# Fitting a minibinder to an aromatic site on a polyketide cyclase family protein

This site asks a binder to cover a broad patch of tryptophan, phenylalanine and tyrosine rings interspersed with glycine-containing loops and basic side chains. Burying nonpolar surface is generally favorable, but polar groups covered along with it lose their water. The target is an Actinomycetes protein of the polyketide cyclase / dehydrase and lipid transport family. Nothing here has been assayed: all structures and effects on binding are model predictions.

Target sequence: MIVLTDTVDASVDRVLDLLARRFGGVVGLDPARVEIDREHGRFAYQGGWWYRGEYEITKEAGRTRVTHRVINVAGWGSKWAVPLANKFFIGFRPQTTAGFRELLREAGQSH

Starting binder sequence: HYSDKEMKDIGEATTRKMIDRIKKHPEDFPMNNSAIMKDIIRGVIREVLKEMGLEELEPKDFEFMVTVVLRIVKFWYLITQ

In silico complex, binder last:
Amino acid sequence: MIVLTDTVDASVDRVLDLLARRFGGVVGLDPARVEIDREHGRFAYQGGWWYRGEYEITKEAGRTRVTHRVINVAGWGSKWAVPLANKFFIGFRPQTTAGFRELLREAGQSH
Amino acid sequence: HYSDKEMKDIGEATTRKMIDRIKKHPEDFPMNNSAIMKDIIRGVIREVLKEMGLEELEPKDFEFMVTVVLRIVKFWYLITQ
Repeated sequence: MIVLTDTVDASVDRVLDLLARRFGGVVGLDPARVEIDREHGRFAYQGGWWYRGEYEITKEAGRTRVTHRVINVAGWGSKWAVPLANKFFIGFRPQTTAGFRELLREAGQSH
Repeated sequence: HYSDKEMKDIGEATTRKMIDRIKKHPEDFPMNNSAIMKDIIRGVIREVLKEMGLEELEPKDFEFMVTVVLRIVKFWYLITQ
């Protein structure tokens, strides 16, 4: 599991709106796999096999804390397919971190 | 026919080649059309097999590898947007 957490000067609703826009605009993603709970500040994407990305957005001392979890939820696979997927899951950590930082940078923009 | 290590190595080489090509020519890879993406991946698996000097995969293993590679590529695409 990858866990990223930081704070941003933006409302919970703004972060949720940016997440919804990013995942709604990505070609090849199934919108039915997006889970949004605005009341509890939760956003998730459940991929078709092994990937689950979760965001938890909460108020913290006048700012907003965003926690991103990337979870391997594979319940099936072969002796080669699971290790292959896990290798890329680990290998994509820099891209996951960069995407998280860019989300927070955009959310914190005053414009 | 192939060991787990060989299958993993084929899948890894295929995935890396796909990602490299999508980075260079994203317009050629319609991520919203799984059938077209799978056909592209089938071609790339065959390229990788040829480069490694390997024979074709059993049909069931070949199609399973196509599915696995597509899902890893879609994951990569999701996290880089």

The 81-residue minibinder initially meets the target mainly through helices 1 and 3. All mutations are in the binder. Each variant is made from and compared with the current lead, which at first is the starting design.

## 1. L78M/I79V

The L78M/I79V variant is predicted to perform on par with the starting design. In helix 3, methionine at 78 keeps leucine's contacts with target F23, L29, Y45 and Y51. Isoleucine at 79 rests against target F92 and Q95, whereas the shorter valine only grazes them and T96, at no evident net cost. Neither mutation is kept.

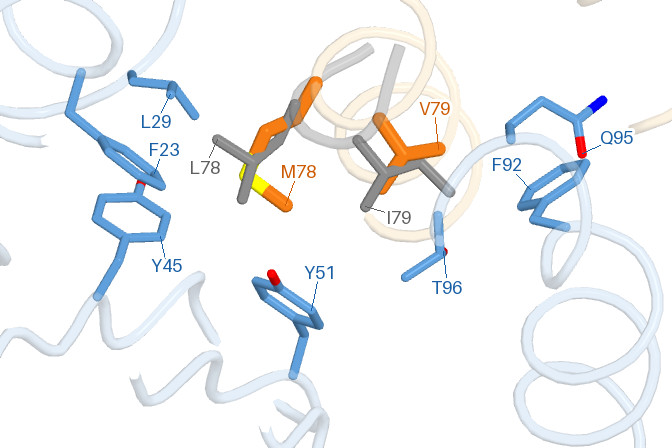
L78M/I79V among target F23, L29, Y45, Y51, F92, Q95 and T96, with old side chains gray, new ones orange and target residues blue. Dashes in these pictures mark polar contacts in a single prediction; some don't hold up in repeat predictions, and the text doesn't count them.

## 2. R71D

With R71D, binding would probably improve. The arginine in helix 3 lies against target W49. Aspartate instead sits against G47 and G48 and hydrogen-bonds to the backbone of G48, W49 and W50 in that target loop. A short carboxylate is a good acceptor for backbone NH groups, which likely explains the gain, although binder V68 loses contact with target W80 and A81. This variant becomes the current lead.

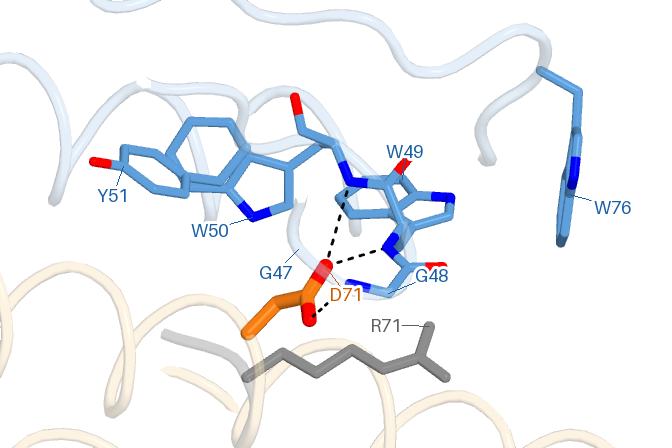
R71D with target G47, G48, W49, W50, Y51 and W76.

## 3. D4L

Given D4L, predicted binding stays level. Both side chains touch target K79 from the start of helix 1. Removing the negative charge beside this lysine has no apparent cost, suggesting that their attraction contributes little. The lead keeps D4.

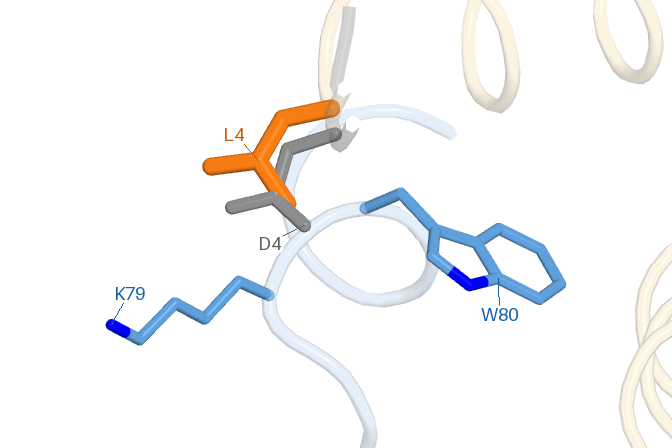
D4L beside target K79 and W80.

## 4. E12V/Y77W

E12V/Y77W seems to leave modelled affinity intact. In helix 1, valine gives up the glutamate's salt bridge to target K87 but still touches K87 and F88 and adds L84. In helix 3, tyrosine at 77 only brushes target V26, and tryptophan only brushes V27. The new nonpolar contact may offset the lost ion pair, or both may matter little. Neither mutation is carried forward.

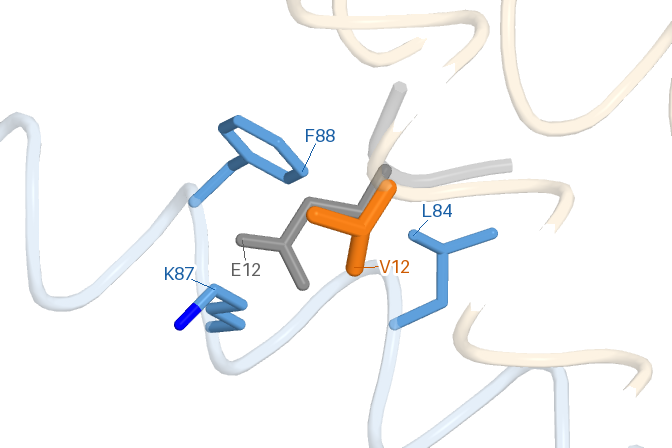
E12V with target L84, K87 and F88.

## 5. E12Y/F64V

The affinity computed for E12Y/F64V roughly equals that of the current lead. Tyrosine at 12 also trades the salt bridge with target K87 for contact with L84. In helix 3, phenylalanine at 64 meets target W49, W80 and A81, while valine meets W76 and W80. Binder T67 and V68 gain contact with target W76 and W80, respectively, perhaps compensating for the missing ring. The lead is unchanged.

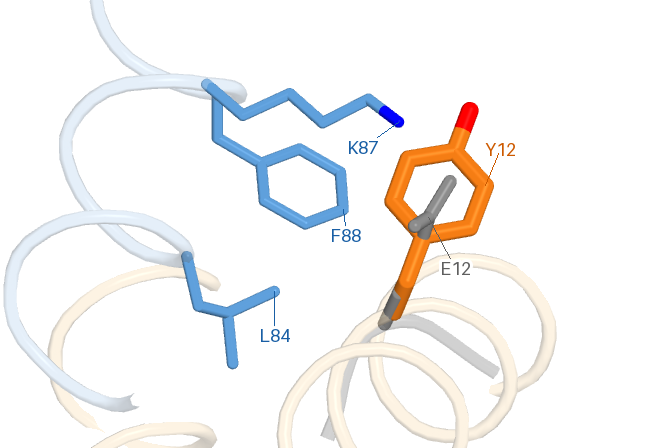
E12Y with target L84, K87 and F88.

## 6. I19V

The I19V variant is expected to bind about as well as the current lead. Isoleucine in helix 1 reaches target F92, while valine, one carbon smaller, has no consistent target partner. That contact appears dispensable, possibly because helix 3 also covers the ring. I19 stays.

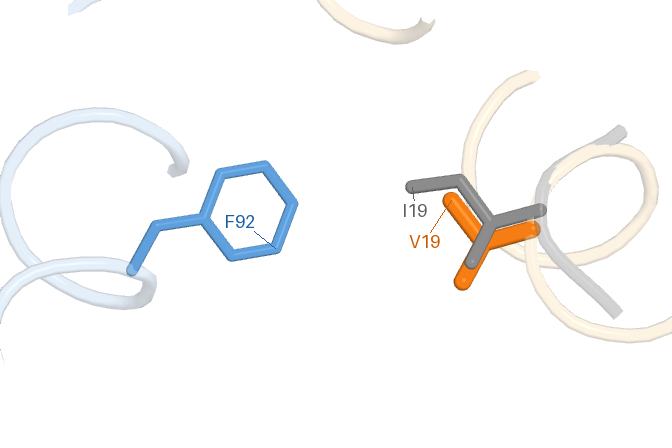
I19V near target F92.

## 7. T67M

If T67M were made, predicted binding would be essentially untouched. Threonine in helix 3 scarcely reaches target W49, and the longer methionine settles against it. Binder V68 also regains target W80. These added contacts do not explain the level result, and the mutation is not kept.

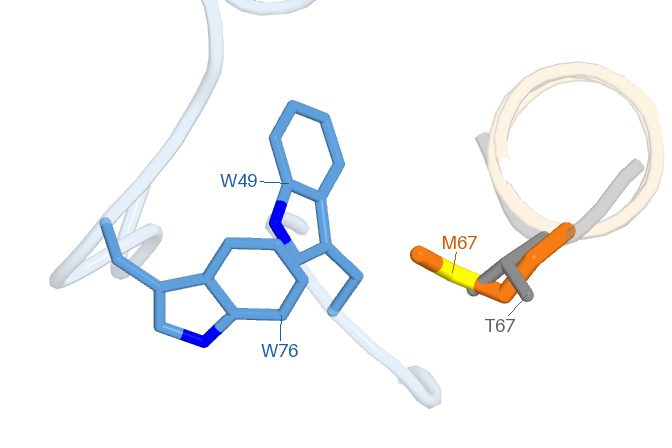
T67M with target W49 and W76.

## 8. E12D

Given E12D, modelled binding holds steady. Although shorter by a methylene, aspartate preserves the salt bridge to target K87 and the contacts with K87 and F88. Together with the valine and tyrosine variants, this suggests a permissive position on helix 1. The lead retains E12.

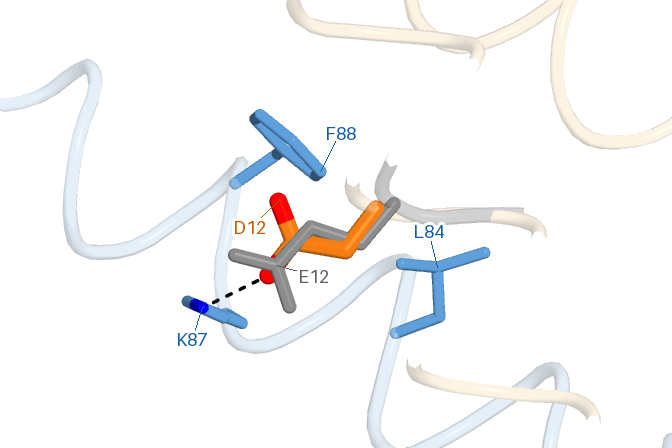
E12D with target L84, K87 and F88.

## 9. I79Q

I79Q seems to enhance predicted affinity. Near the end of helix 3, isoleucine touches target F92, Q95 and T96, and glutamine keeps only the polar Q95 and T96. An amide plausibly suits these neighbors better than the hydrocarbon of isoleucine or valine.

The benefit may also be indirect. Binder D71 gains contact with target Y51 and a hydrogen bond to its backbone, and binder N32 forms a backbone-to-backbone hydrogen bond with target V26. I79Q joins R71D in the current lead.

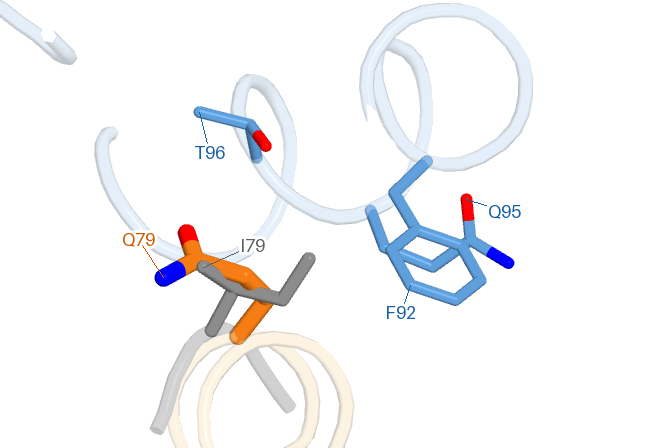
I79Q with target F92, Q95 and T96.

## 10. R16Q

The affinity expected from R16Q about matches that of the current lead. Arginine in helix 1 leans on target F88 but brings a positive charge close to target K87. Glutamine removes that charge and most of the F88 contact, so the two effects may cancel. R16 remains.

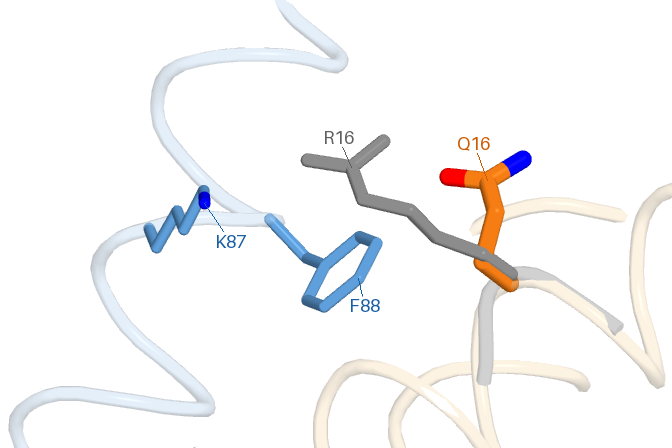
R16Q beside target K87 and F88.

## 11. V68L

The V68L variant is predicted to perform worse than the current lead. Valine in helix 3 contacts target W49, and leucine also reaches A81 and L84. One helical turn away, however, binder D71 loses its hydrogen bonds to the backbone of target W50 and Y51. The extra bulk probably shifts the aspartate from its seat, at a cost the new contacts cannot repay. V68 stays.

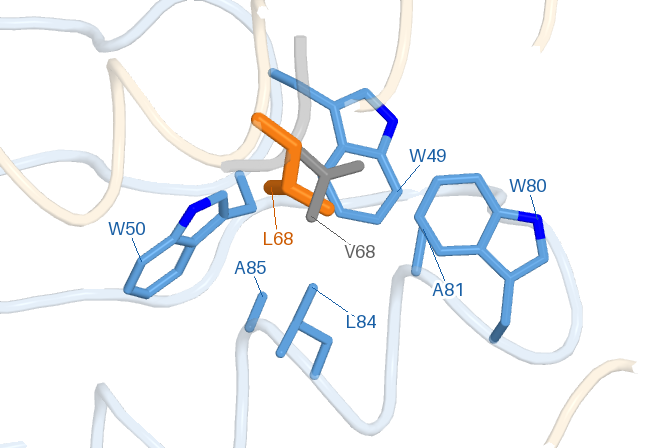
V68L among target W49, W50, W80, A81, L84 and A85.

## 12. L78F

With L78F, binding is expected to be compromised. Leucine in helix 3 lies against target F23, V26 and Y45, and phenylalanine exchanges V26 for L29. Binder I72 also loses target Y51. The larger, rigid ring may fit this patch less well and alter how the helix sits. The mutation is dropped.

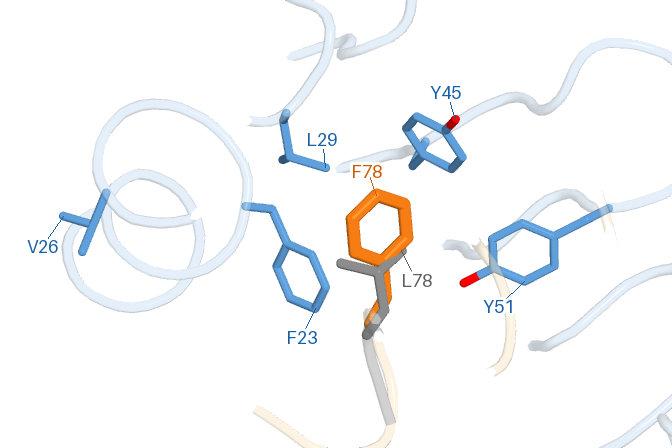
L78F among target F23, V26, L29, Y45 and Y51.

## 13. F64Y/I72V

Given F64Y/I72V, computed binding drops sharply. In helix 3, tyrosine at 64 keeps target W80 and A81 and adds S78, but loses W49 and W76. Valine at 72 keeps target A85 and F88 and adds W50, but loses Y51, L84 and F92. The hydrogen bonds from binder D71 to target W50 and Y51 disappear, as does that from binder N32 to target V26. Altered packing appears to unsettle the polar contacts, though neither mutation can be blamed alone. Both are discarded.

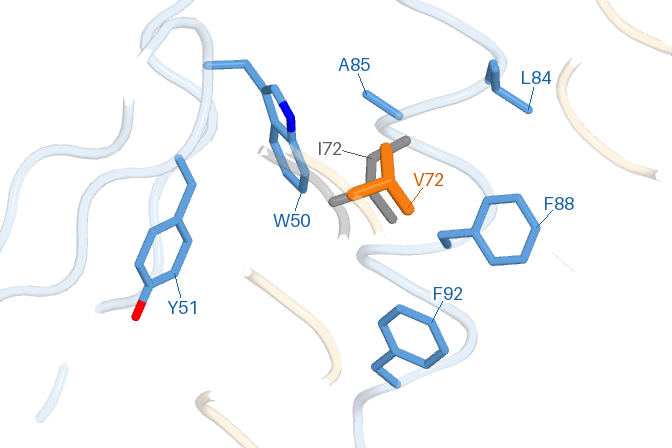
I72V among target W50, Y51, L84, A85, F88 and F92.

## 14. M31K/L78M

M31K/L78M seems to diminish modelled affinity. In the binder loop, methionine at 31 only skims target V26, whereas lysine hydrogen-bonds to its backbone and touches V26 and V27. Binder N32 meanwhile loses its own hydrogen bond to that valine. Methionine at 78 exchanges target V26 for Y51, a partner that binder I72 loses. L78M was tolerated in variant 1, but with a different background and companion mutation, so the cause remains unresolved. Neither change is kept.

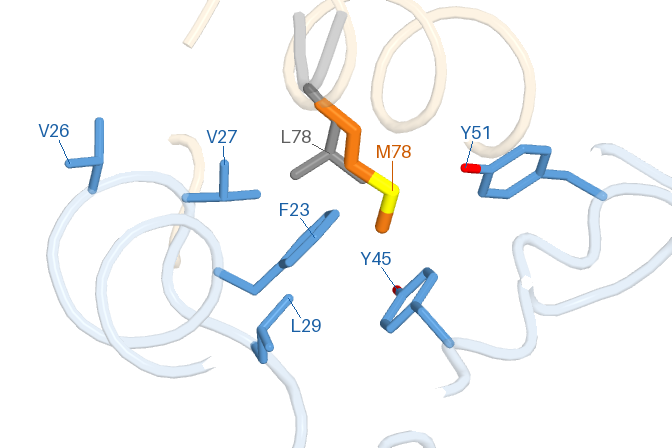
L78M among target F23, V26, V27, L29, Y45 and Y51.

## 15. R16Y/D71I

The affinity predicted for R16Y/D71I trails far behind that of the current lead. Tyrosine at 16 keeps contact with target F88 and removes the like charge near K87. Isoleucine at 71 cannot make the aspartate's hydrogen bonds to the backbone of target W49, W50 and Y51, and only grazes W50. Given variants 2 and 10, losing the carboxylate is the likelier cause, although this pair does not isolate it. The lead is unchanged.

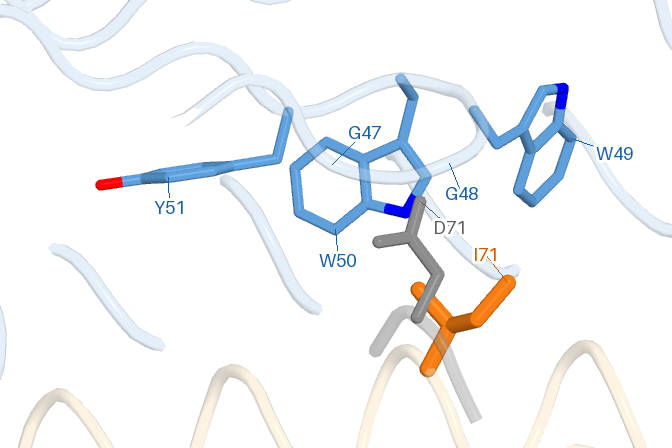
D71I with target G47, G48, W49, W50 and Y51.

## 16. I72Q/Y77D

The I72Q/Y77D variant is computed to perform far worse than the current lead. In the lead's helix 3, I72 nestles among target Y51, L84, A85, F88 and F92, and Y77 touches target V26. The variant cannot be placed reliably on the target, so its contacts are unknown. Putting an amide and a charge against nonpolar surfaces is plausibly costly, but their shares cannot be separated. Both mutations are discarded.

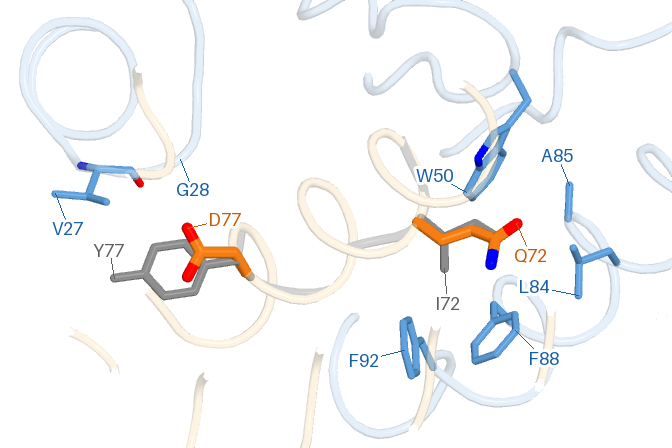
I72Q/Y77D with target V27, G28, W50, L84, A85, F88 and F92.

## 17. D4E

D4E would be expected to leave binding much as it is. The longer acid in helix 1 touches target K79 just as aspartate does. Binder D71 no longer presses against target Y51 but keeps its hydrogen bonds. As with leucine, position 4 seems to have little influence, and D4 stays.

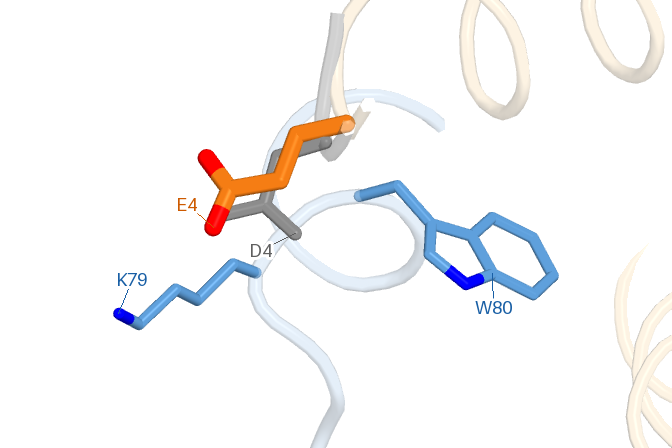
D4E beside target K79 and W80.

## 18. L78I/T80S

Given L78I/T80S, predicted binding stays level. At the end of helix 3, isoleucine at 78 keeps target F23 and Y45 but loses V26, and serine at 80 gives up threonine's contact with target Q95. Neither lost contact appears essential here. The pair is not carried forward.

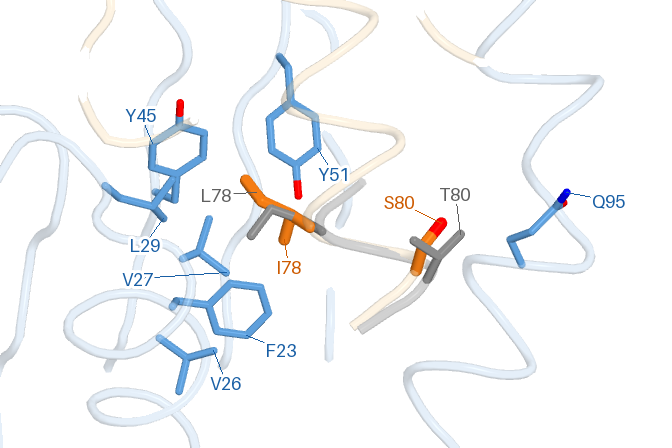
L78I/T80S with target F23, V26, V27, L29, Y45, Y51 and Q95.

## 19. S34D/K74R

S34D/K74R seems to enhance computed affinity. Serine at 34 in helix 2 has no stable target partner, while aspartate forms a salt bridge with target R33. Lysine at 74 in helix 3 brushes target V27 and Y45, whereas arginine lies near the like-charged R33. Binder N32 gains a backbone hydrogen bond to target R33, and binder N32 and L78 both gain target V27. The new attractions plausibly outweigh the repulsion, though neither mutation is tested alone. Both are kept.

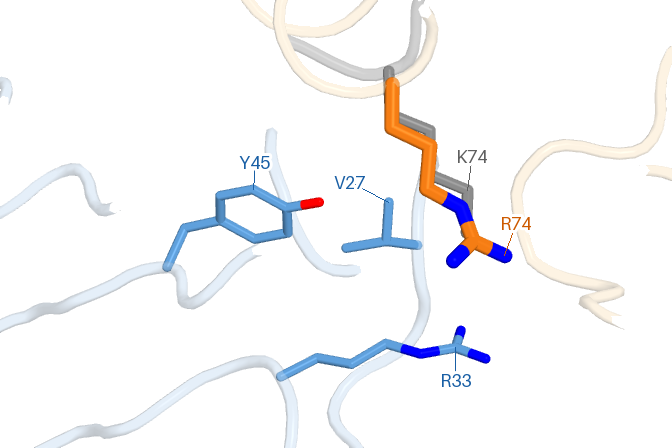
K74R with target V27, R33 and Y45.

## The final design and what this target favors

The best design overall carries S34D/R71D/K74R/I79Q. It is predicted to bind far better than the starting design, with a confidently modelled interface.

Final binder sequence: HYSDKEMKDIGEATTRKMIDRIKKHPEDFPMNNDAIMKDIIRGVIREVLKEMGLEELEPKDFEFMVTVVLDIVRFWYLQTQ

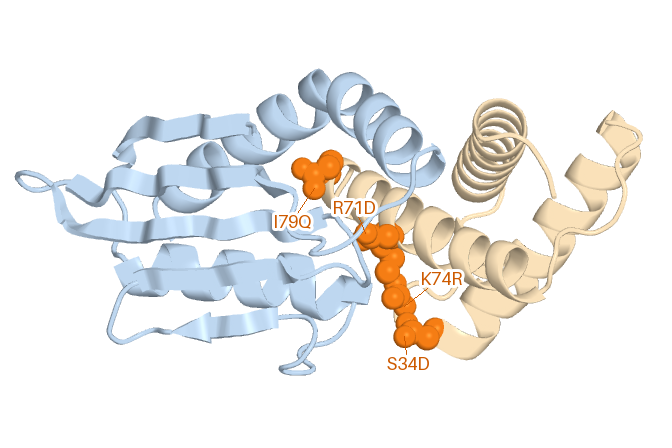
The whole final complex, with the target pale blue, the binder pale orange and side chains that differ from the start shown as orange spheres.

The predictions favor a largely nonpolar helix 3 with a few well-placed polar groups. The clearest is aspartate at binder position 71, which hydrogen-bonds to the backbone of target W49, W50 and Y51. Glutamine is favored at 79, where it meets target Q95 and, in the final design, hydrogen-bonds to T96. Binder D34 and R74 are favored as a pair near target R33, with the aspartate supplying the salt bridge.

Binder F64, V68, I72, F75 and L78 provide much of the nonpolar contact, though F75 is never varied. The predictions prefer valine to leucine at 68 and leucine to phenylalanine at 78. They also support retaining isoleucine at 72, with the caveat that both substitutions there come with a second mutation. Positions 4, 12, 16 and 19 on helix 1 tolerate several changes without gain.

The changes to avoid, by these predictions, are extra bulk at 68, an aromatic ring at 78, and probably a smaller or polar side chain at 72. Above all, they favor packing that leaves binder D71 seated against the target backbone, even when a larger neighbor would touch more of the target.